A glutamate on a helix of the target, a VOC family protein from a Nitrospinota bacterium, hydrogen-bonds to a stretch of backbone in the starting antibody Fv's first heavy loop. Every structure and binding effect described here is computed, not measured.

Target: MASDSPDSRPAVALGHVSLEVSDLPASAEFFTGLGMREIVLRDSFAVLELRGGSHLILNQAEGPVSPGTKVPFDLMVDDIEATRDAFEERGLSPSGFEKGQVHTEFTISGPDGCNVTMTSSHTSGRVV

Starting Fv: VH: QVQLQQSGPEDVKPGASVKISCKASGYKKSFLAYPLNWVKQSPGKGLEWLAHINLFLYPEYNPSLKSRATLTVDKSSSTVYLELRSLTSEDSSVYYCARGPWYLTGKLDDYWGQGTTVTVSS VL: DIVMTQTPSSLPVSLGDQASISCRSSQSFLYLNLKRYLEWYLQKPGQSPKLLIYKASNRASGVPDRFSGSGSGTDFTLKISRVEAEDLGIYYCFQTLQGQGTFGAGTKLELK

Folding the sequences together gives this model.
Amino acid sequence: MASDSPDSRPAVALGHVSLEVSDLPASAEFFTGLGMREIVLRDSFAVLELRGGSHLILNQAEGPVSPGTKVPFDLMVDDIEATRDAFEERGLSPSGFEKGQVHTEFTISGPDGCNVTMTSSHTSGRVV
Amino acid sequence: QVQLQQSGPEDVKPGASVKISCKASGYKKSFLAYPLNWVKQSPGKGLEWLAHINLFLYPEYNPSLKSRATLTVDKSSSTVYLELRSLTSEDSSVYYCARGPWYLTGKLDDYWGQGTTVTVSS
Amino acid sequence: DIVMTQTPSSLPVSLGDQASISCRSSQSFLYLNLKRYLEWYLQKPGQSPKLLIYKASNRASGVPDRFSGSGSGTDFTLKISRVEAEDLGIYYCFQTLQGQGTFGAGTKLELK
């Protein structure tokens, strides 16, 4: 890889995160609707790509998935207010904003009733 | 009652640029909640998908445009613009803006603008 | 890039005939369920296109049951069980993959 300047980004990246789901096709459709790219959809698992090349692995659960369970990651977006308005327009019933010192966040519910947190960007315009 | 209203016909010369618009109405919160597409129709080729843009302001283009196109958004007027540069006679067509269905939330209707005719003549 | 091969290019019919239109995707990744991304559109004379079938086999709102879509893998078919005058026009298959959309070349359904 050639460049005019050194790449000062960290040496490691997040490769994969996993989530167990009860209805694999429905969950794949949900997350691709949030902006992920479907790479693989098989009977027992799916692979979805996020910005930067990270993967979300969806695994077919062998038992029930508890509604209201918070997924073990959040999804960062560039414009949190515009994203909430878009999700409300889609009928995803987003929560109100929760504002911290660094981030503004809201949640939506996925197909299993899981809670997905959307969070405001911390990149400050940097390419990461 | 989503509606997509396009700008009027354009007559231009080869080598010029044109900027055509698609104004959206009937949305409650955000007209970019769903991808908005541009589709070209020429008599010899039928329909050709050109580009889309969504709430993330991430445009994707058909490589056939050879980097001659730019999508922009004016949020205050709920309008998406397609600019086409370095026009040739091959660009003479009707151009549609369109929103496809969104299956997850049961928004199964599609919406199409009325079309904008672009004529490139010497 | 993805090519959608649509046949025939013209389909002359009499009213009441059955019609069949084929569409094949050049997509080589058989791991994807391609029917999830396959739509059929009808453009009647003087009108904008309108969605007819989504996800290969589901009729859009208001579409009569004489229209049916089928297919799996890379091969898809649209059938009209008894053609009516309002069905005349140009039919397009369409597939969106990897952020790109591709239409078939179209099939003109017209009277003999």
């Amino acid at each position: 890889m050639a460049s005019d300047s050194p790449d000062s980004r960290p040496a490691v990246a997040l490769g994969h995160v996993s989530l167990e789901v009860s209805d694999l096709p429905a969950s794949a459709e949900f997350f691709t609707g949030l902006g992920m790219r479907e790479i693989v959809l098989r009977d027992s698992f799916a692979v979805l790509e996020l910005r930067g090349g990270s993967h979300l692995i969806l695994n077919q659960a062998e038992g029930p998935v508890s509604p209201g369970t918070k997924v073990p990651f959040d999804l960062m977006v560039d414009d949190i207010e515009a994203t909430r308005d878009a999700f409300e327009e889609r009928g995803l019933s987003p929560s109100g904003f929760e504002k911290g010192q660094v981030h503004t966040e809201f949640t939506i519910s996925g197909p299993d009733g899981c809670n997905v947190t959307m969070t405001s960007s911390h990149t400050s315009g940097r390419v990461v | 009652q989503v509606q997509l209203q396009q700008s009027g016909p354009e007559d231009v010369k080869p080598g010029a640029s044109v900027k055509i618009s698609c104004k959206a109405s009937g949305y409650k919160k955000s007209f970019l909640a769903y991808p908005l597409n541009w589709v070209k129709q020429s008599p010899g080729k039928g329909l050709e998908w050109l580009a889309h843009i969504n709430l993330f302001l991430y445009p994707e283009y058909n490589p056939s445009l050879k980097s001659r196109a730019t999508l922009t958004v004016d949020k205050s007027s709920s309008t998406v613009y397609l600019e086409l540069r370095s026009l040739t006679s091959e660009d003479s067509s009707v151009y549609y803006c369109a929103r496809g269905p969104w299956y997850l939330t049961g928004k199964l209707d599609d919406y199409w603008g009325q079309g904008t005719t672009v004529t490139v003549s010497s | 890039d993805i090519v959608m091969t649509q046949t025939p290019s013209s389909l002359p019919v009499s009213l009441g005939d059955q019609a069949s239109i084929s569409c094949r995707s050049s997509q080589s990744f058989l791991y994807l369920n391609l029917k999830r991304y396959l739509e059929w559109y009808l453009q009647k004379p003087g009108q904008s296109p309108k969605l007819l079938i989504y996800k290969a086999s589901n009729r859009a709102s208001g579409v009569p049951d004489r229209f049916s879509g089928s297919g799996s893998g890379t091969d898809f078919t649209l059938k009209i069980s008894r053609v009516e005058a309002e069905d005349l026009g140009i039919y397009y298959c369409f597939q969106t993959l990897q952020g790109q959309g591709t239409f078939g070349a179209g099939t003109k359904l017209e009277l003999k």

That glutamate is target Glu89. Binder residues are labelled heavy or light and numbered sequentially along each chain.

## Heavy Lys28

Does binding go down with asparagine in place of heavy Lys28?

Prediction: No, it stays about level. Both residues hydrogen-bond to target Glu89 through their backbone, which probably makes the side chain less important. The working design keeps lysine.

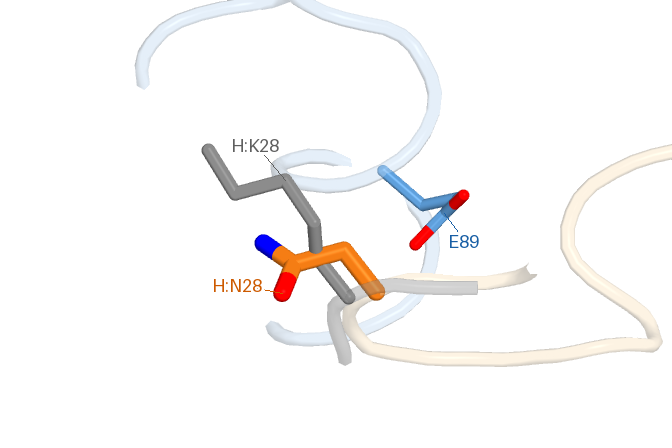
Asparagine (orange) in place of heavy Lys28 (gray), beside target Glu89 (blue). These views use one predicted model apiece and draw its polar contacts as dashes; the text goes by what most predictions agree on, which may be fewer bonds.

## Heavy Pro35

How does aspartate in place of heavy Pro35 alter recognition?

Prediction: Recognition is essentially unchanged. Neither residue holds a contact with the target, and a new hydrogen bond from heavy Tyr34 to target Glu89's backbone brings no evident benefit. Proline stays.

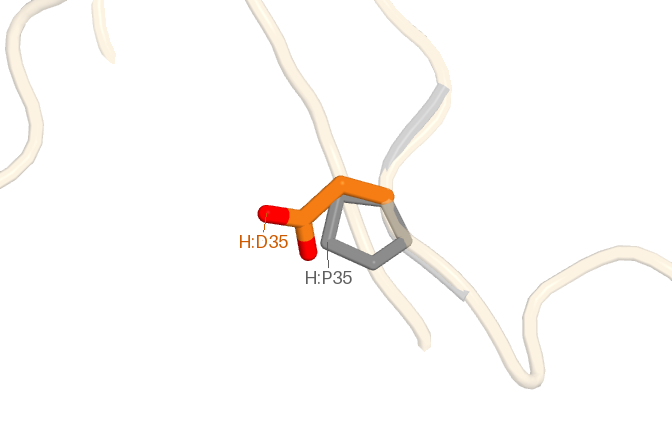
Aspartate in place of heavy Pro35, with no target residue nearby.

## Heavy Thr105

Is serine in place of heavy Thr105 an improvement or a regression?

Prediction: An improvement, and serine joins the working design. Threonine grazes target Arg90 and Leu92, while serine, a methyl group smaller, grazes only the arginine. These faint contacts do not explain the gain.

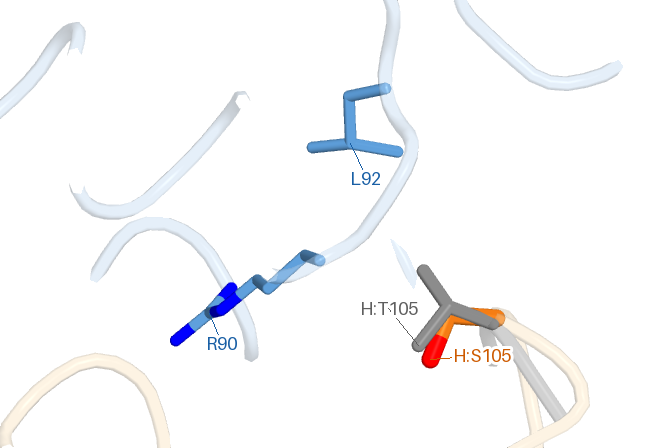
Serine in place of heavy Thr105, near target Arg90 and Leu92.

## Heavy Ala33

Is asparagine in place of heavy Ala33 likely to hurt the interaction?

Prediction: Yes, badly. Alanine nestles against target Ala86 and Glu89, its backbone hydrogen-bonding to Arg90. The mutant cannot be placed reliably on the target, perhaps because asparagine needs more room.

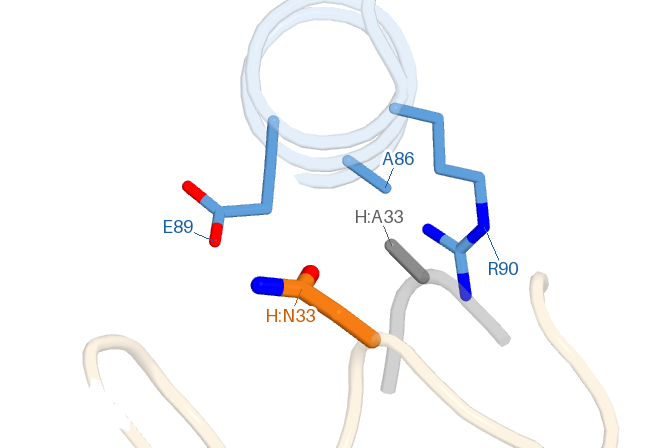
Asparagine in place of heavy Ala33, beside target Ala86, Glu89 and Arg90.

## Heavy Tyr27

Does lysine in place of heavy Tyr27 improve affinity?

Prediction: No, modelled affinity drops sharply. Tyrosine rests against target Glu89, whereas lysine finds no lasting partner despite its complementary charge. Heavy Lys28 also loses its backbone bond, and heavy Lys29 its packing, suggesting that the ring steadies the loop.

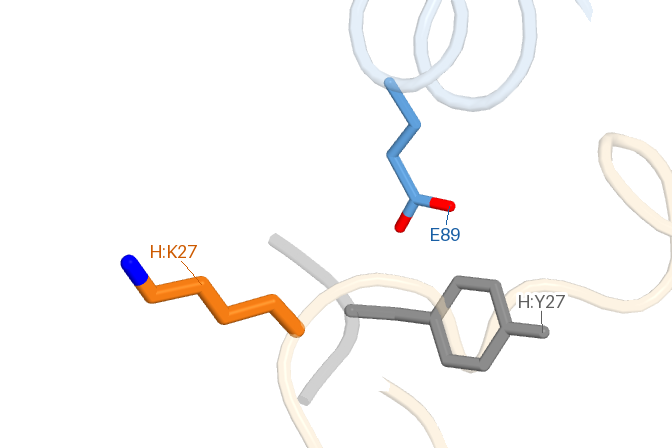
Lysine in place of heavy Tyr27, beside target Glu89.

## Heavy Lys29

Is the binder worse with leucine in place of heavy Lys29?

Prediction: Yes, far worse. Lysine lies along target Asp85 and Glu88 and bonds to Glu89 through its backbone. With leucine, no dependable binding arrangement emerges. This acidic patch plausibly prefers a positive side chain to a greasy one.

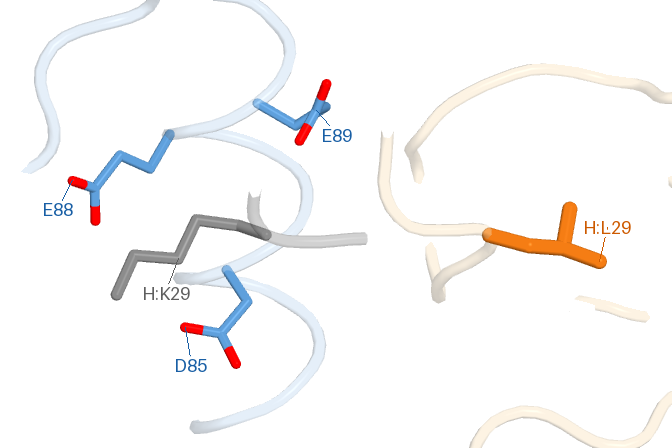
Leucine in place of heavy Lys29, overlaid on the earlier pose with target Asp85, Glu88 and Glu89.

## Heavy Leu104

Does binding fall with phenylalanine in place of heavy Leu104?

Prediction: No, it holds roughly level. Both hydrophobic side chains touch target Phe30. The ring also reaches target Leu92 without apparent benefit, so leucine stays.

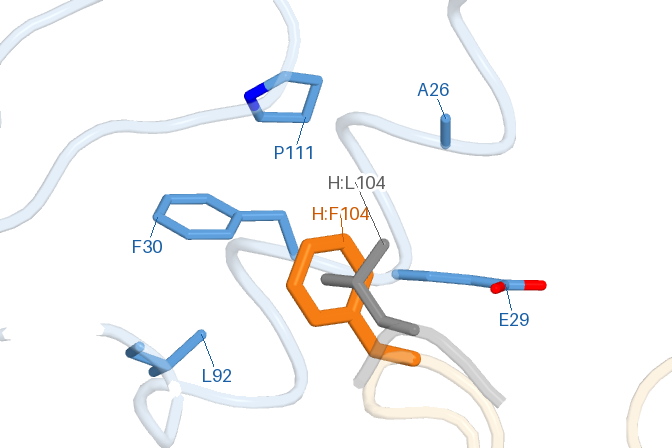
Phenylalanine in place of heavy Leu104, near target Glu29, Phe30 and Leu92.

## Heavy Tyr34 and light Asn33

How does recognition change with phenylalanine in place of heavy Tyr34 and serine in place of light Asn33?

Prediction: Recognition improves, and both swaps carry forward. The ring still leans on target Arg90 without its hydroxyl, and neither light residue makes steady contact. Heavy Lys29 gains a salt bridge to target Asp85. Neither swap can be credited alone.

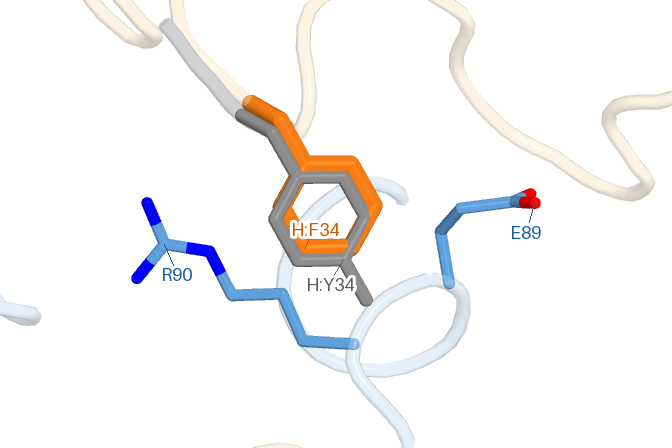
Phenylalanine in place of heavy Tyr34, beside target Glu89 and Arg90.

## Heavy Tyr27 again

Is asparagine in place of heavy Tyr27 a step forward or back?

Prediction: A step back from the working design. As with lysine, the packing against target Glu89 and heavy Lys28's backbone bond both disappear. New contacts from the second heavy loop apparently cannot compensate for the missing ring.

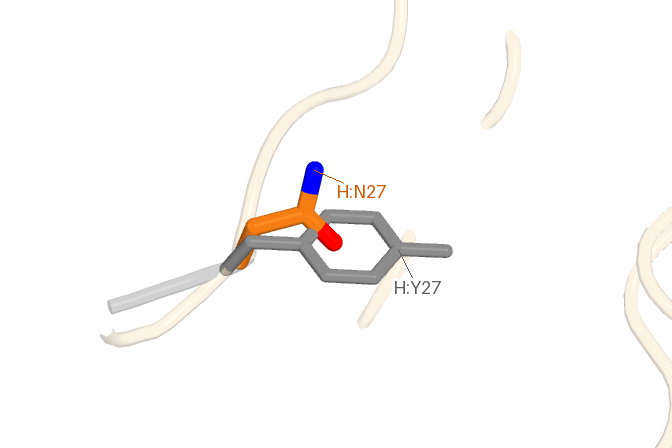
Asparagine in place of heavy Tyr27, with the old binder overlaid on the new pose and no target residue nearby.

## Light Lys55

Is valine in place of light Lys55 likely to harm the interaction?

Prediction: Yes, it likely does. Lysine forms a salt bridge with target Glu29, which short, uncharged valine cannot replace. The bridge from light Arg36 to target Glu38 also goes, so lost charge pairing probably contributes.

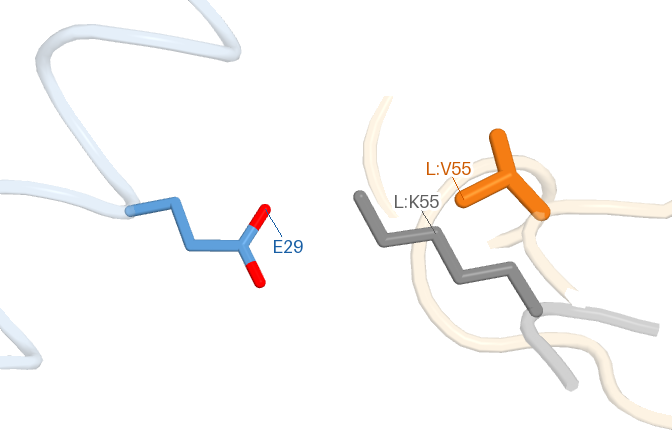
Valine in place of light Lys55, near target Glu29.

## Heavy Ala33 again

Does phenylalanine in place of heavy Ala33 raise affinity?

Prediction: No, expected affinity falls steeply. Alanine's close fit against target Ala86 and Glu89 gives way to an uncertain pose. Polar and hydrophobic replacements both fare badly, which points to size.

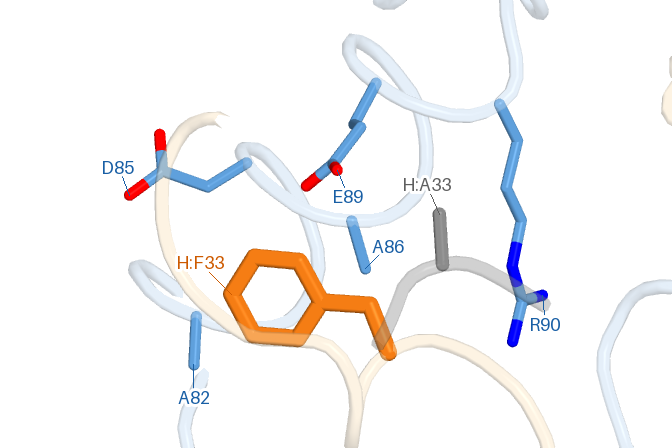
Phenylalanine in place of heavy Ala33, near target Ala86, Glu89 and Arg90.

## Heavy Phe56 and light Tyr37

Is the mutant a worse binder with glutamine in place of heavy Phe56 and leucine in place of light Tyr37?

Prediction: Yes, it is expected to bind worse. Phenylalanine covers target Leu34, Gly35 and Val77, a nonpolar patch where glutamine only brushes Leu34. The light leucine cannot make tyrosine's hydrogen bond to target Glu38. Either loss, or both, could be responsible.

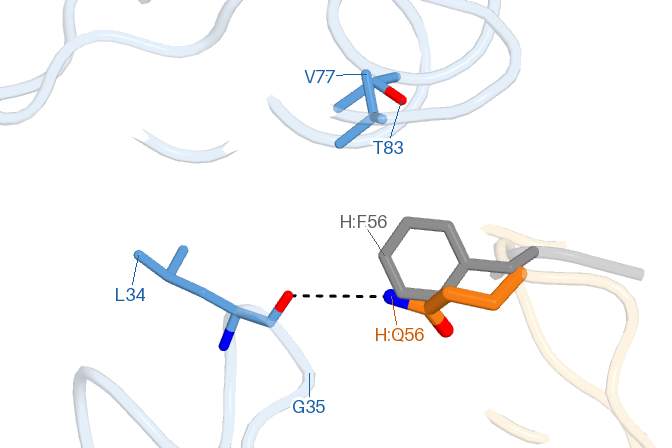
Glutamine in place of heavy Phe56, near target Leu34, Gly35 and Val77.

## Heavy Phe34

Does binding decline with serine in place of heavy Phe34?

Prediction: Yes, greatly. Serine loses the ring's contact with target Arg90, heavy Tyr27 leaves target Glu89, and heavy Lys29's salt bridge breaks. Since tyrosine and phenylalanine both serve here, a broad face against the arginine seems to matter.

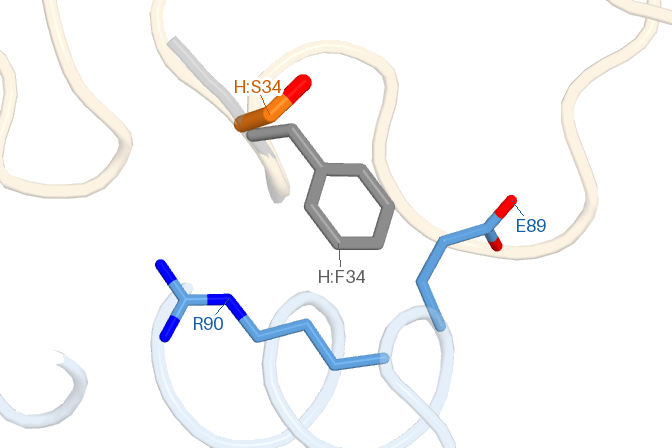
Serine in place of heavy Phe34, beside target Glu89 and Arg90.

## Heavy Ala33 and light Tyr37

What happens to recognition with arginine in place of heavy Ala33 and histidine in place of light Tyr37?

Prediction: It becomes much worse. Alanine fits against the target helix and tyrosine bonds to target Glu38, but the mutant has no trustworthy pose. Crowding by arginine would match the other alanine swaps, though histidine may share the blame.

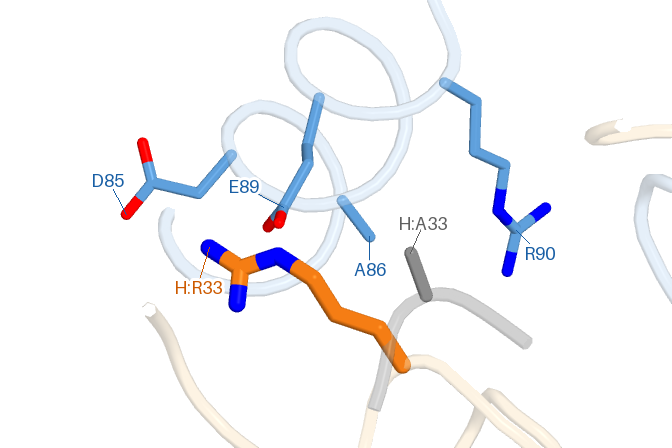
Arginine in place of heavy Ala33, near target Asp85, Ala86, Glu89 and Arg90.

## Light Leu32

Is phenylalanine in place of light Leu32 an improvement or a regression?

Prediction: A regression. Leucine lies along target strand residues Glu38, Ile39 and Val40, while phenylalanine meets only Leu41, and heavy-chain contacts shift too. The rigid ring may follow this strand less well.

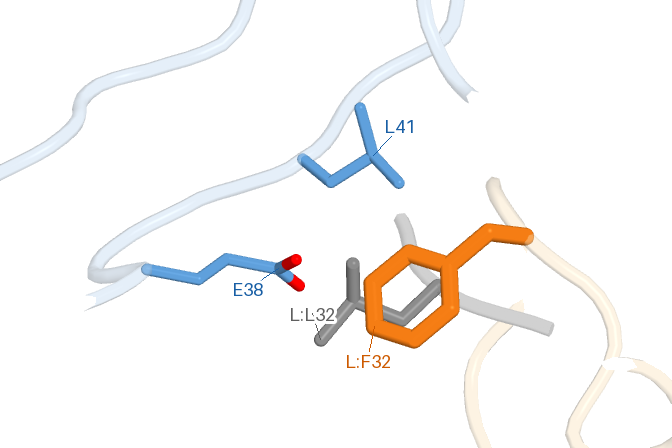
Phenylalanine in place of light Leu32, with the old binder overlaid on the new pose near target Glu38 and Leu41.

## Heavy Phe56 again

Is tyrosine in place of heavy Phe56 likely to hurt the interaction?

Prediction: No, it should help, and tyrosine is kept. The ring retains target Leu34 and Val77, trades Gly35 for Thr83, and adds a hydrogen bond to Leu34's backbone, presumably through its hydroxyl. That bond may explain the gain, which comes despite losing heavy Lys29's salt bridge.

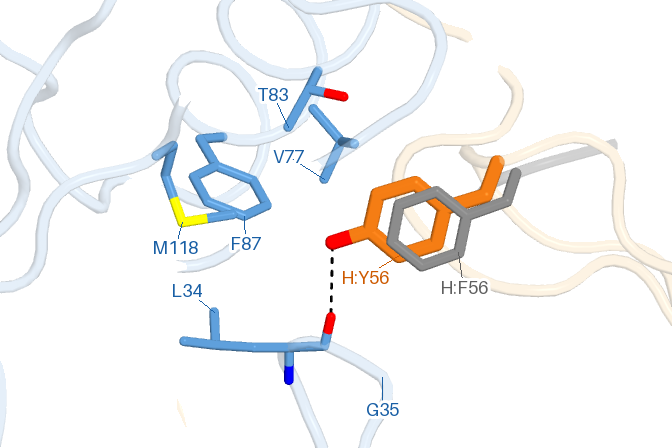
Tyrosine in place of heavy Phe56, near target Leu34, Val77 and Thr83.

## What the predictions favor

The best design carries heavy Phe34, Tyr56 and Ser105 with light Ser33. It is predicted to bind far better than the start, through a confidently modelled interface.

Final Fv: VH: QVQLQQSGPEDVKPGASVKISCKASGYKKSFLAFPLNWVKQSPGKGLEWLAHINLYLYPEYNPSLKSRATLTVDKSSSTVYLELRSLTSEDSSVYYCARGPWYLSGKLDDYWGQGTTVTVSS VL: DIVMTQTPSSLPVSLGDQASISCRSSQSFLYLSLKRYLEWYLQKPGQSPKLLIYKASNRASGVPDRFSGSGSGTDFTLKISRVEAEDLGIYYCFQTLQGQGTFGAGTKLELK

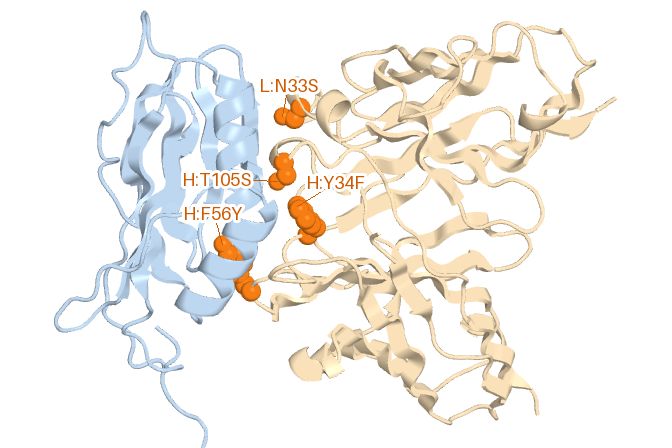
The final complex, with the target pale blue, the binder pale orange and the changed side chains as orange spheres.

At the target helix bearing Glu89 and Arg90, the predictions favor a first heavy loop that keeps its backbone hydrogen bonds, with rings at heavy 27 and 34, lysine at heavy 29 and little alanine at heavy 33. Tyrosine at heavy 56 combines nonpolar packing with a hydrogen bond. Heavy 104 accepts leucine or phenylalanine, and heavy 28 and 35 tolerate the swaps tried.

On the light chain, they favor leucine at 32 along the target strand and lysine at 55 opposite target Glu29. In the final model, light Ser33, Arg36 and Tyr37 supply polar partners for target Glu38, and heavy Ser105 bonds to target Arg90's backbone.

The changes to avoid, by these predictions, are enlarging heavy Ala33 or light Leu32, stripping the rings from heavy 27 or 34, and putting hydrophobic residues in place of heavy Lys29 or light Lys55.